# Shaping a nanobody against an Oceanobacillus YdhG-like protein

Target, a YdhG-like domain-containing protein from Oceanobacillus: MASKLTFETIDEYISQFPNDIQEKLNTLRAIIKDAAPAAQEKISYQMPTFALKGNLIHFAAYKHHIGLYPGASGVAAFEKELAGYKTSKGTVQIPIEEQLPSELIGKIVKFKVDENMNKAEARRKR

Starting nanobody: QVQLAETGGGLVQPGGARTLSCAASESIEFVPYSGWYRQAPGKPRELVAEIFIGGRDKYGDSLKGRFTISRDNAANTVNLQMNNLAPEDTALYYCNAATFDMFGDPEYWGQGTQVTVSS

Co-folded model of the target and the binder:
């Protein structure tokens, strides 16, 4: 049977990986939670997602990289800081062997929180 | 907005094969999700196959072994190869895709392409 969601929690998603990858994913999770303490954890498209007034960021682990998915606005806003990474319109690839850029990730998440709050306020006033 | 257009439908003899193609207006390589669904008259829409950004695919239970979903990054299409078609596969086939966007997980749908398997 096919299902759109095979994990219900970020803990379940992370548990499938070797211990060293679990540690890296939990570090990433902690960076995001610290930058957005009011955000809710969920699973979207079979990957970890943080949301606050809309999606903030998704992430996933692959064989050779961590995928970080702040969406088009997040990638565009930090284009200079992301120049050393492989990117697309809404995606960032962090090589699996590299240390996570904690400060940069935190800045991206805080930007997304501000963006979501501003857009939610704009919708409310309309 | 992602624009999606399905092609490849038509009339097929029982036991036949057909490939459906879904052309996308944005790159399908870096979307979180794309899939194929179908709807026969008077029935609910059901999942046929889906593929995620990492390449993992899933299929509807009734379709295992006969249908294959794939992405063609060069052509920017999501393709559904269907083999050994039977009258019960007659349906309107839709593709969909999601984008990484800030206000939920928006999904976009094509208008559908009809596959009719003669009885």
């Amino acid at each position: 049977m096919a299902s759109k969601l095979t994990f219900e929690t970020i803990d379940e998603y992370i548990s499938q990986f070797p211990n060293d990858i679990q540690e890296k994913l939990n570090t990433l999770r902690a960076i995001i939670k610290d930058a957005a303490p009011a955000a809710q954890e969920k699973i979207s498209y079979q990957m970890p997602t943080f949301a606050l007034k809309g999606n903030l960021i998704h992430f996933a682990a692959y064989k050779h990289h961590i995928g970080l998915y702040p969406g088009a606005s997040g990638v565009a806003a930090f284009e200079k800081e992301l120049a050393g990474y492989k990117t697309s319109k809404g995606t960032v690839q962090i090589p699996i062997e590299e240390q996570l850029p904690s400060e940069l990730i935190g800045k991206i998440v805080k930007f997304k929180v501000d963006e979501n709050m501003n857009k939610a306020e704009a919708r409310r006033k309309r | 907005q992602v624009q999606l257009a399905e092609t490849g439908g038509g009339l097929v003899q029982p036991g036949g094969a057909r490939t459906l193609s879904c052309a996308a207006s944005e790159s399908i390589e870096f979307v979180p999700y794309s899939g194929w669904y179908r709807q026969a008259p008077g029935k609910p829409r059901e999942l046929v196959a889906e593929i995620f950004i990492g390449g993992r695919d899933k299929y509807g239970d009734s379709l295992k072994g006969r249908f294959t979903i794939s992405r063609d990054n060069a052509a920017n299409t999501v393709n559904l190869q269907m083999n050994n078609l039977a009258p019960e596969d007659t349906a309107l086939y839709y593709c969909n895709a999601a984008t990484f966007d800030m206000f939920g997980d928006p999904e976009y749908w094509g208008q559908g392409t009809q596959v009719t398997v003669s009885s």

The target site spans strands (M47, H58, Y69), loops (Y45, Q46, N55, Y62, S88 to T91) and helices (A72, S73, A76, K119). The nanobody reaches it with three binding loops, CDR1, CDR2 and CDR3. Numbering is sequential along each chain and follows no antibody scheme. All structures and outcomes here are computed, not measured.

Each variant is built on and compared with the reference, the best design so far, initially the starting nanobody. Substitutions are always in the binder.

## 1. E29S, Y33M, D105E

Q: What happens with E29S and Y33M in CDR1 and D105E in CDR3?

A: Predicted affinity falls sharply. In the reference, E29 has no lasting contact, Y33 and D105 lie against target Y45, and D105 hydrogen-bonds to target N55. The variant cannot be placed reliably, so its contacts offer no explanation.

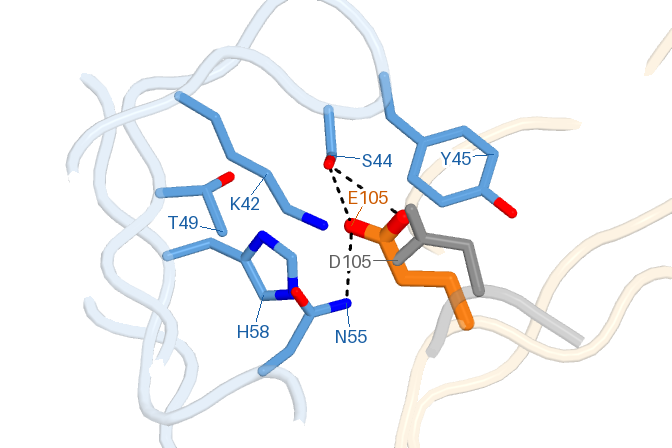
D105E near target Y45, N55 and H58, with the old side chain gray, the new one orange and target residues blue. Dashes in these pictures mark polar contacts in a single prediction; the text counts only contacts that most of the models share.

## 2. F52L, R56I, F100L

Q: How do F52L and R56I in CDR2 fare with F100L in CDR3?

A: The variant is predicted to bind far worse. Binder F52 covered target Y45 and Q46, R56 grazed target F7 and Q46, and F100 nestled among target M47, H58, Y69 and T91. No dependable pose emerges, but leucines may be poor replacements for broad, flat rings.

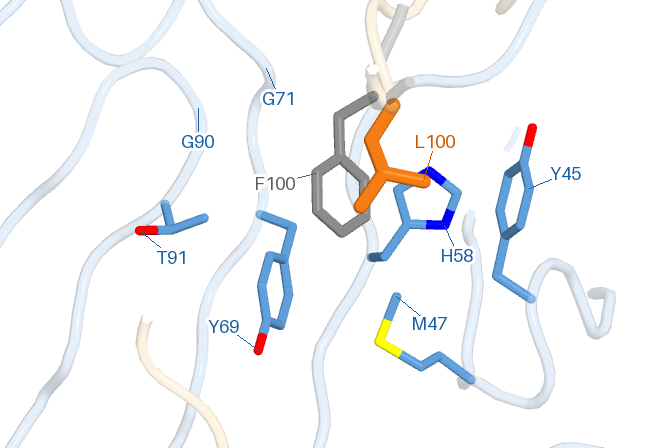
F100L among target M47, H58, Y69 and T91.

## 3. Y33M, R56I, F100A

Q: What about Y33M, R56I and F100A, one in each loop?

A: The combination is computed to be highly unfavorable. Alanine removes the ring that lay on the target's strands, a plausible cause, though the new binding geometry is uncertain.

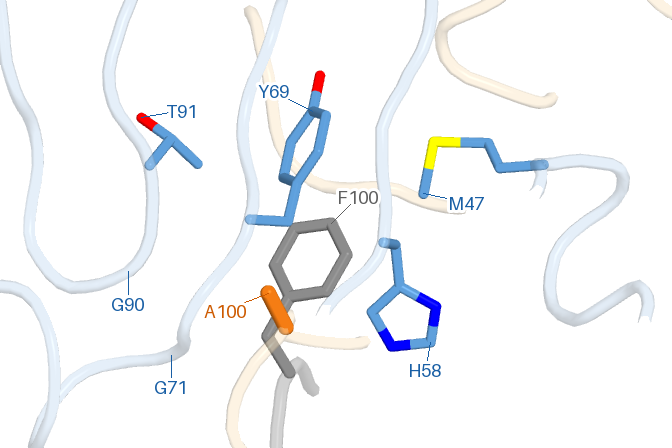
F100A beside target M47, H58 and Y69.

## 4. G54Q, R56Y, F103Y

Q: What follows from G54Q and R56Y in CDR2, plus F103Y in CDR3?

A: Predicted affinity rises, and this becomes the reference. G54 only brushed target Y62, whereas Q54 rests on it and hydrogen-bonds to the backbone of target Y45 and Q46. Y56 sits more firmly against target Q46 than arginine did. Y103 keeps contact with target K119 but loses R123. Glutamine's reach and polar amide may help, although no substitution is isolated.

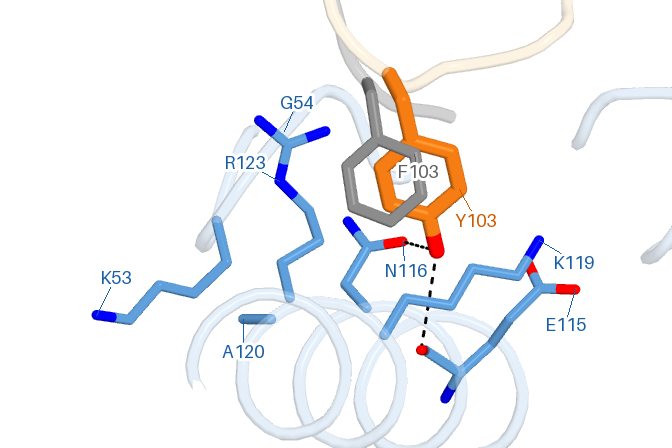
F103Y near target K119 and R123.

## 5. F52H, Y56F, M102I

Q: How does the design respond to F52H, Y56F and, in CDR3, M102I?

A: It is predicted to bind far worse, with no trustworthy pose. Polar histidine may suit target Y45 less than F52 did, and branched isoleucine could disturb the backbone hydrogen bond between binder M102 and target N55.

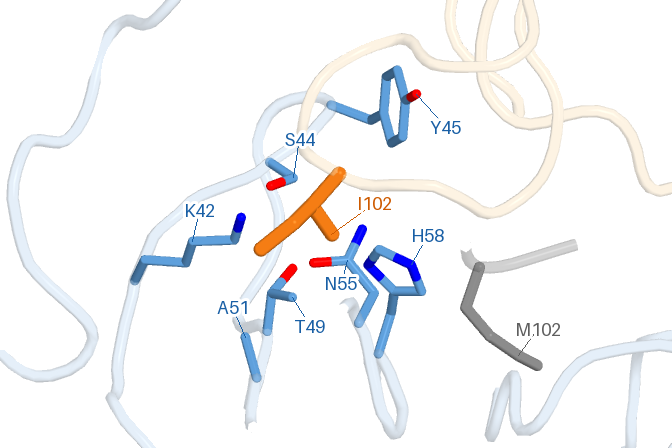
M102I laid onto the earlier design's pose, near target Y45, N55 and H58.

## 6. P32D, E50S, Y103F

Q: What do P32D in CDR1, E50S in CDR2 and Y103F do together?

A: Predicted affinity falls steeply, and the binder shifts. D32 loses proline's contact with target Y45, perhaps because a charged group suits that ring poorly. S50 now grazes target Q46, and F103 trades target K119 for K53 and R123. Despite new contacts elsewhere, binder E26 loses its salt bridge to target K89, F30 leaves target S88, and F52 leaves target Y45.

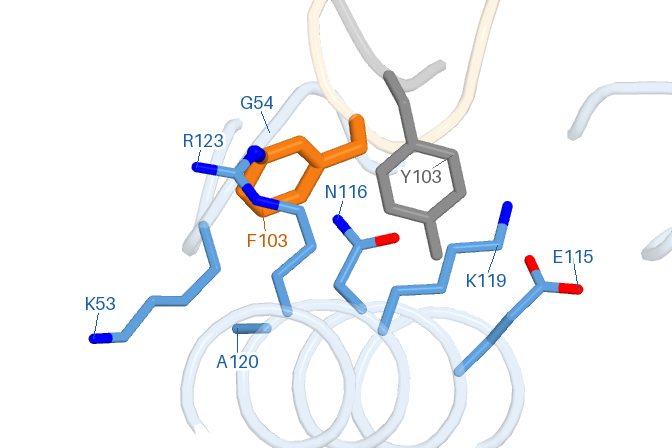
Y103F near target K53, K119 and R123.

## 7. K58L, Y59F

Q: What is the effect of K58L and Y59F in CDR2?

A: The pair is computed to be strongly unfavorable, leaving the pose unresolved. K58 only skimmed target T6 and Q46, and Y59 had no persistent contact, so the contacts do not explain the loss.

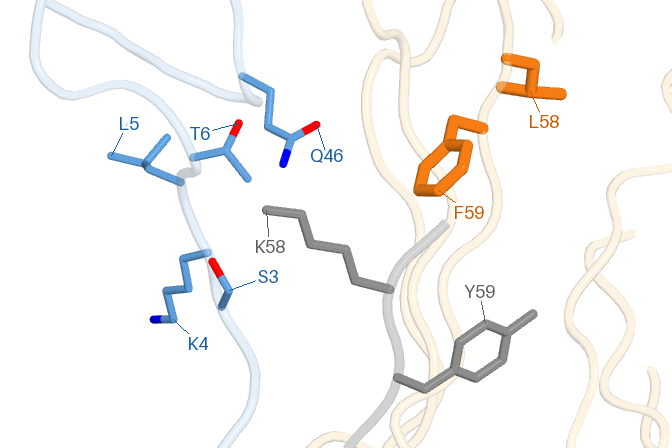
K58L and Y59F laid onto the earlier design's pose, near target T6 and Q46.

## 8. Y56F, F100R, Y103Q

Q: Where do Y56F, F100R and Y103Q lead?

A: The variant is predicted to bind far worse and finds no convincing placement. Arginine puts a charge where F100 met target M47 and Y69, while glutamine removes the ring beside target K119. Either could outweigh losing the Y56 hydroxyl near target Q46.

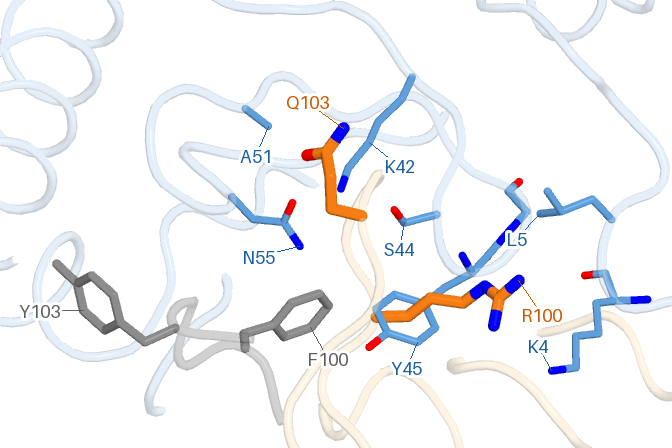
F100R and Y103Q laid onto the earlier design's pose, with target Y45, Q46 and N55.

## 9. E50A, F52I

Q: How do E50A and F52I, both in CDR2, turn out?

A: Predicted affinity falls a long way. The binder moves, with I52 meeting target M47 and Y69 instead of Y45 and Q46, and A50 newly brushing Q46. Binder E26, F30 and P32 lose their holds on target K89, S88 and Y45. Variant 6 also replaces E50 and shifts similarly, so this glutamate may support the pose indirectly.

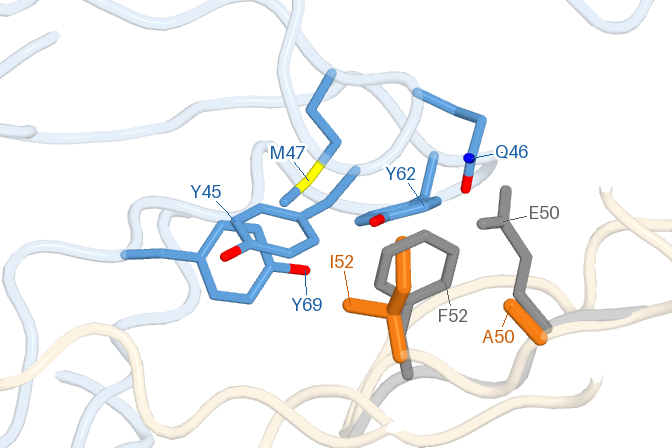
F52I and E50A near target Y45, Q46, M47 and Y69, with the old binder laid onto the new pose.

## 10. F52S, Y56W

Q: What if F52S shrinks one side chain while Y56W enlarges another?

A: This is computed to be very unfavorable, and no reliable pose results. Serine probably cannot cover target Y45 and Q46 as F52 did, and tryptophan may fit poorly beside Q46.

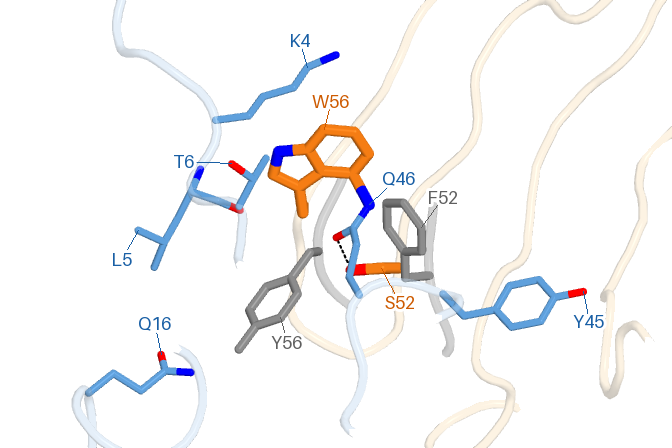
Y56W and F52S near target T6, Y45 and Q46.

## 11. F100I, Y103F

Q: What comes of F100I and Y103F within CDR3?

A: The variant is predicted to bind much worse. I100 retains target Y69 but loses M47, H58 and T91, although binder Q54 picks up M47. F103 still meets target K119, making the missing ring at position 100 the likelier cause.

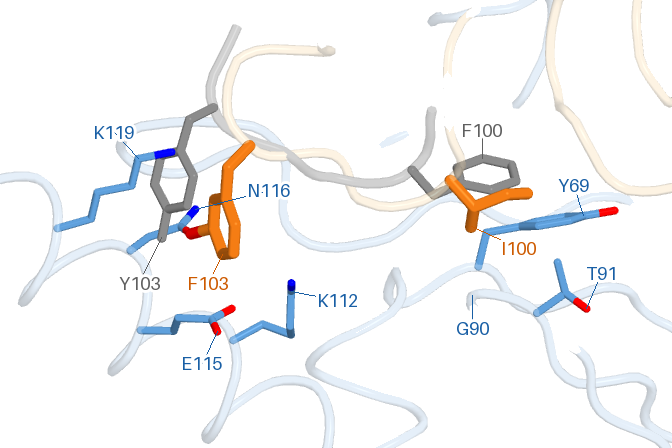
Y103F and F100I with target Y69, T91 and K119.

## 12. Y56I, T99S

Q: How does Y56I fare alongside T99S in CDR3?

A: The variant is predicted to bind better and becomes the reference. I56 lies against target Q46 as tyrosine did, and neither residue at position 99 makes steady contact. Elsewhere, binder K58 gains a hydrogen bond to target T6, and binder D101 settles against target A72, suggesting small loop adjustments.

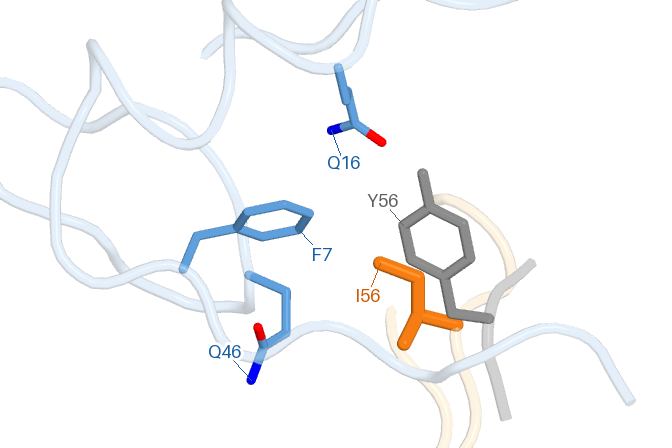
Y56I near target F7, Q16 and Q46.

## 13. P32L, Q54T, D101L

Q: What results from P32L, Q54T and, in CDR3, D101L?

A: Predicted affinity falls heavily as the pose changes. L32 keeps contact with target Y45, but T54 meets target M47 in place of glutamine's hydrogen bonds and contact with target Y62. L101 lies against target K89, giving up aspartate's hydrogen bond to the backbone of target A72. Losing these polar anchors may account for the drop.

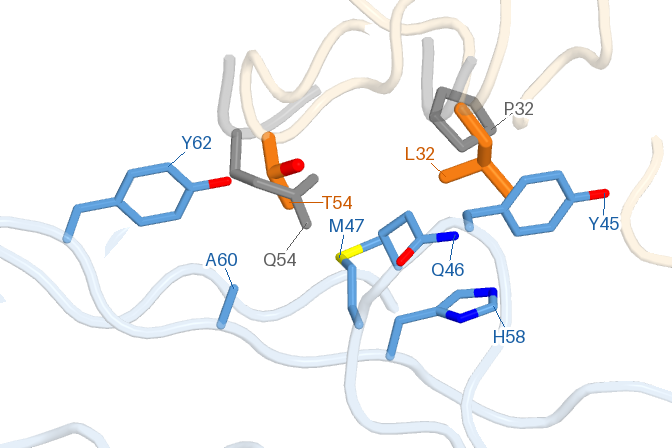
Q54T and P32L near target Y45, Q46, M47 and Y62.

## 14. P32L, Y33M, D105E

Q: And if P32L comes with Y33M and D105E?

A: The set is computed to be favorable and becomes the reference. L32 and M33 keep their predecessors' contact with target Y45. E105 leaves Y45 but hydrogen-bonds to target H58 as well as N55, plausibly through its extra length. Binder F100 moves from target M47 and H58 toward G71 and G90, gaining a backbone hydrogen bond with target K89, while binder K58 loses its bond to target T6. Each substitution also appears in variant 1 or 13, so context evidently matters.

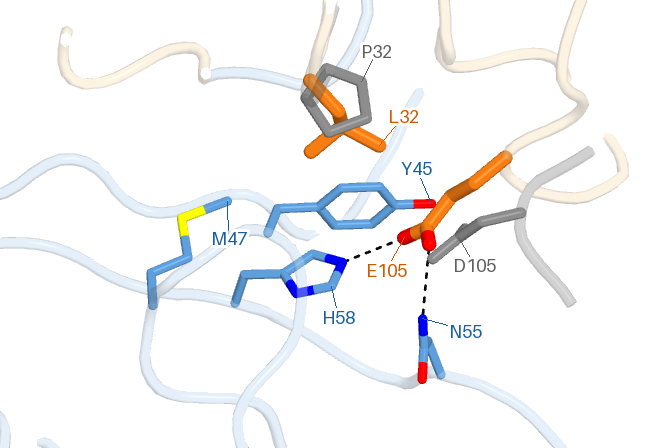
D105E and P32L near target Y45, N55 and H58.

## 15. L32N, Q54I, F100S

Q: What do L32N, Q54I and F100S bring?

A: The variant is predicted to bind far worse, with no clear pose, so the reference stays. Asparagine offers target Y45 less nonpolar surface, isoleucine cannot make glutamine's side-chain hydrogen bonds, and serine lacks the ring that met target Y69. All may contribute.

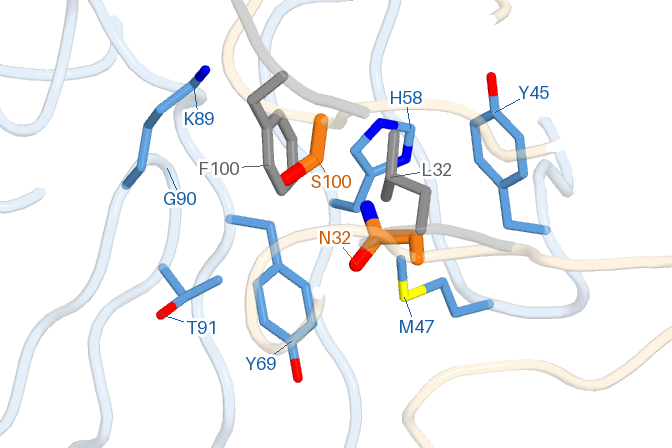
F100S and L32N laid onto the earlier design's pose, near target Y45, Y69, K89 and G90.

## The resulting design

Variant 14 is the overall best and is predicted to bind far better than the start. It carries P32L, Y33M, G54Q, R56I, T99S, F103Y and D105E.

Final nanobody: QVQLAETGGGLVQPGGARTLSCAASESIEFVLMSGWYRQAPGKPRELVAEIFIQGIDKYGDSLKGRFTISRDNAANTVNLQMNNLAPEDTALYYCNAASFDMYGEPEYWGQGTQVTVSS

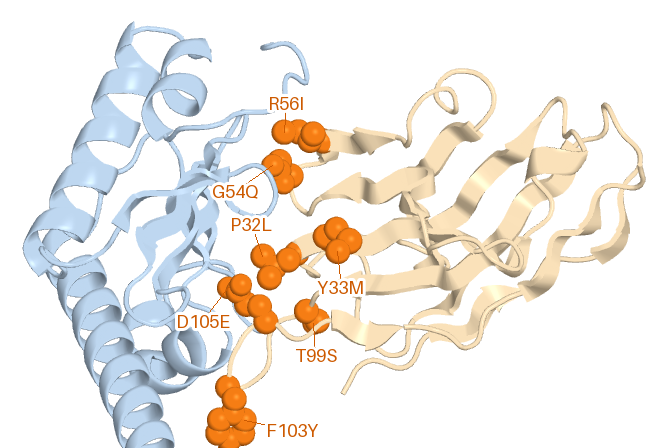
The whole final complex, with the target pale blue, the binder pale orange and side chains that differ from the start as orange spheres.

## What this target wants

The predictions favor nonpolar side chains around target Y45, supplied by binder L32, M33, F52 and A98. Nearby, binder I53 covers target M47 and Y69, F100 also meets Y69, and I56 lies against target Q46. Phenylalanine appears preferred at positions 52 and 100: every variant replacing either is predicted to bind far worse, though each carries other substitutions too.

Around this core, the predictions favor polar side chains with enough reach: binder Q54 to the backbone of target Y45 and Q46, E105 to target N55 and H58, and E26 to target K89. They disfavor combinations that put aspartate or asparagine at binder position 32, or that replace E50, Q54, D101 or the K58 and Y59 pair. Even a residue with little target contact may not be free to change.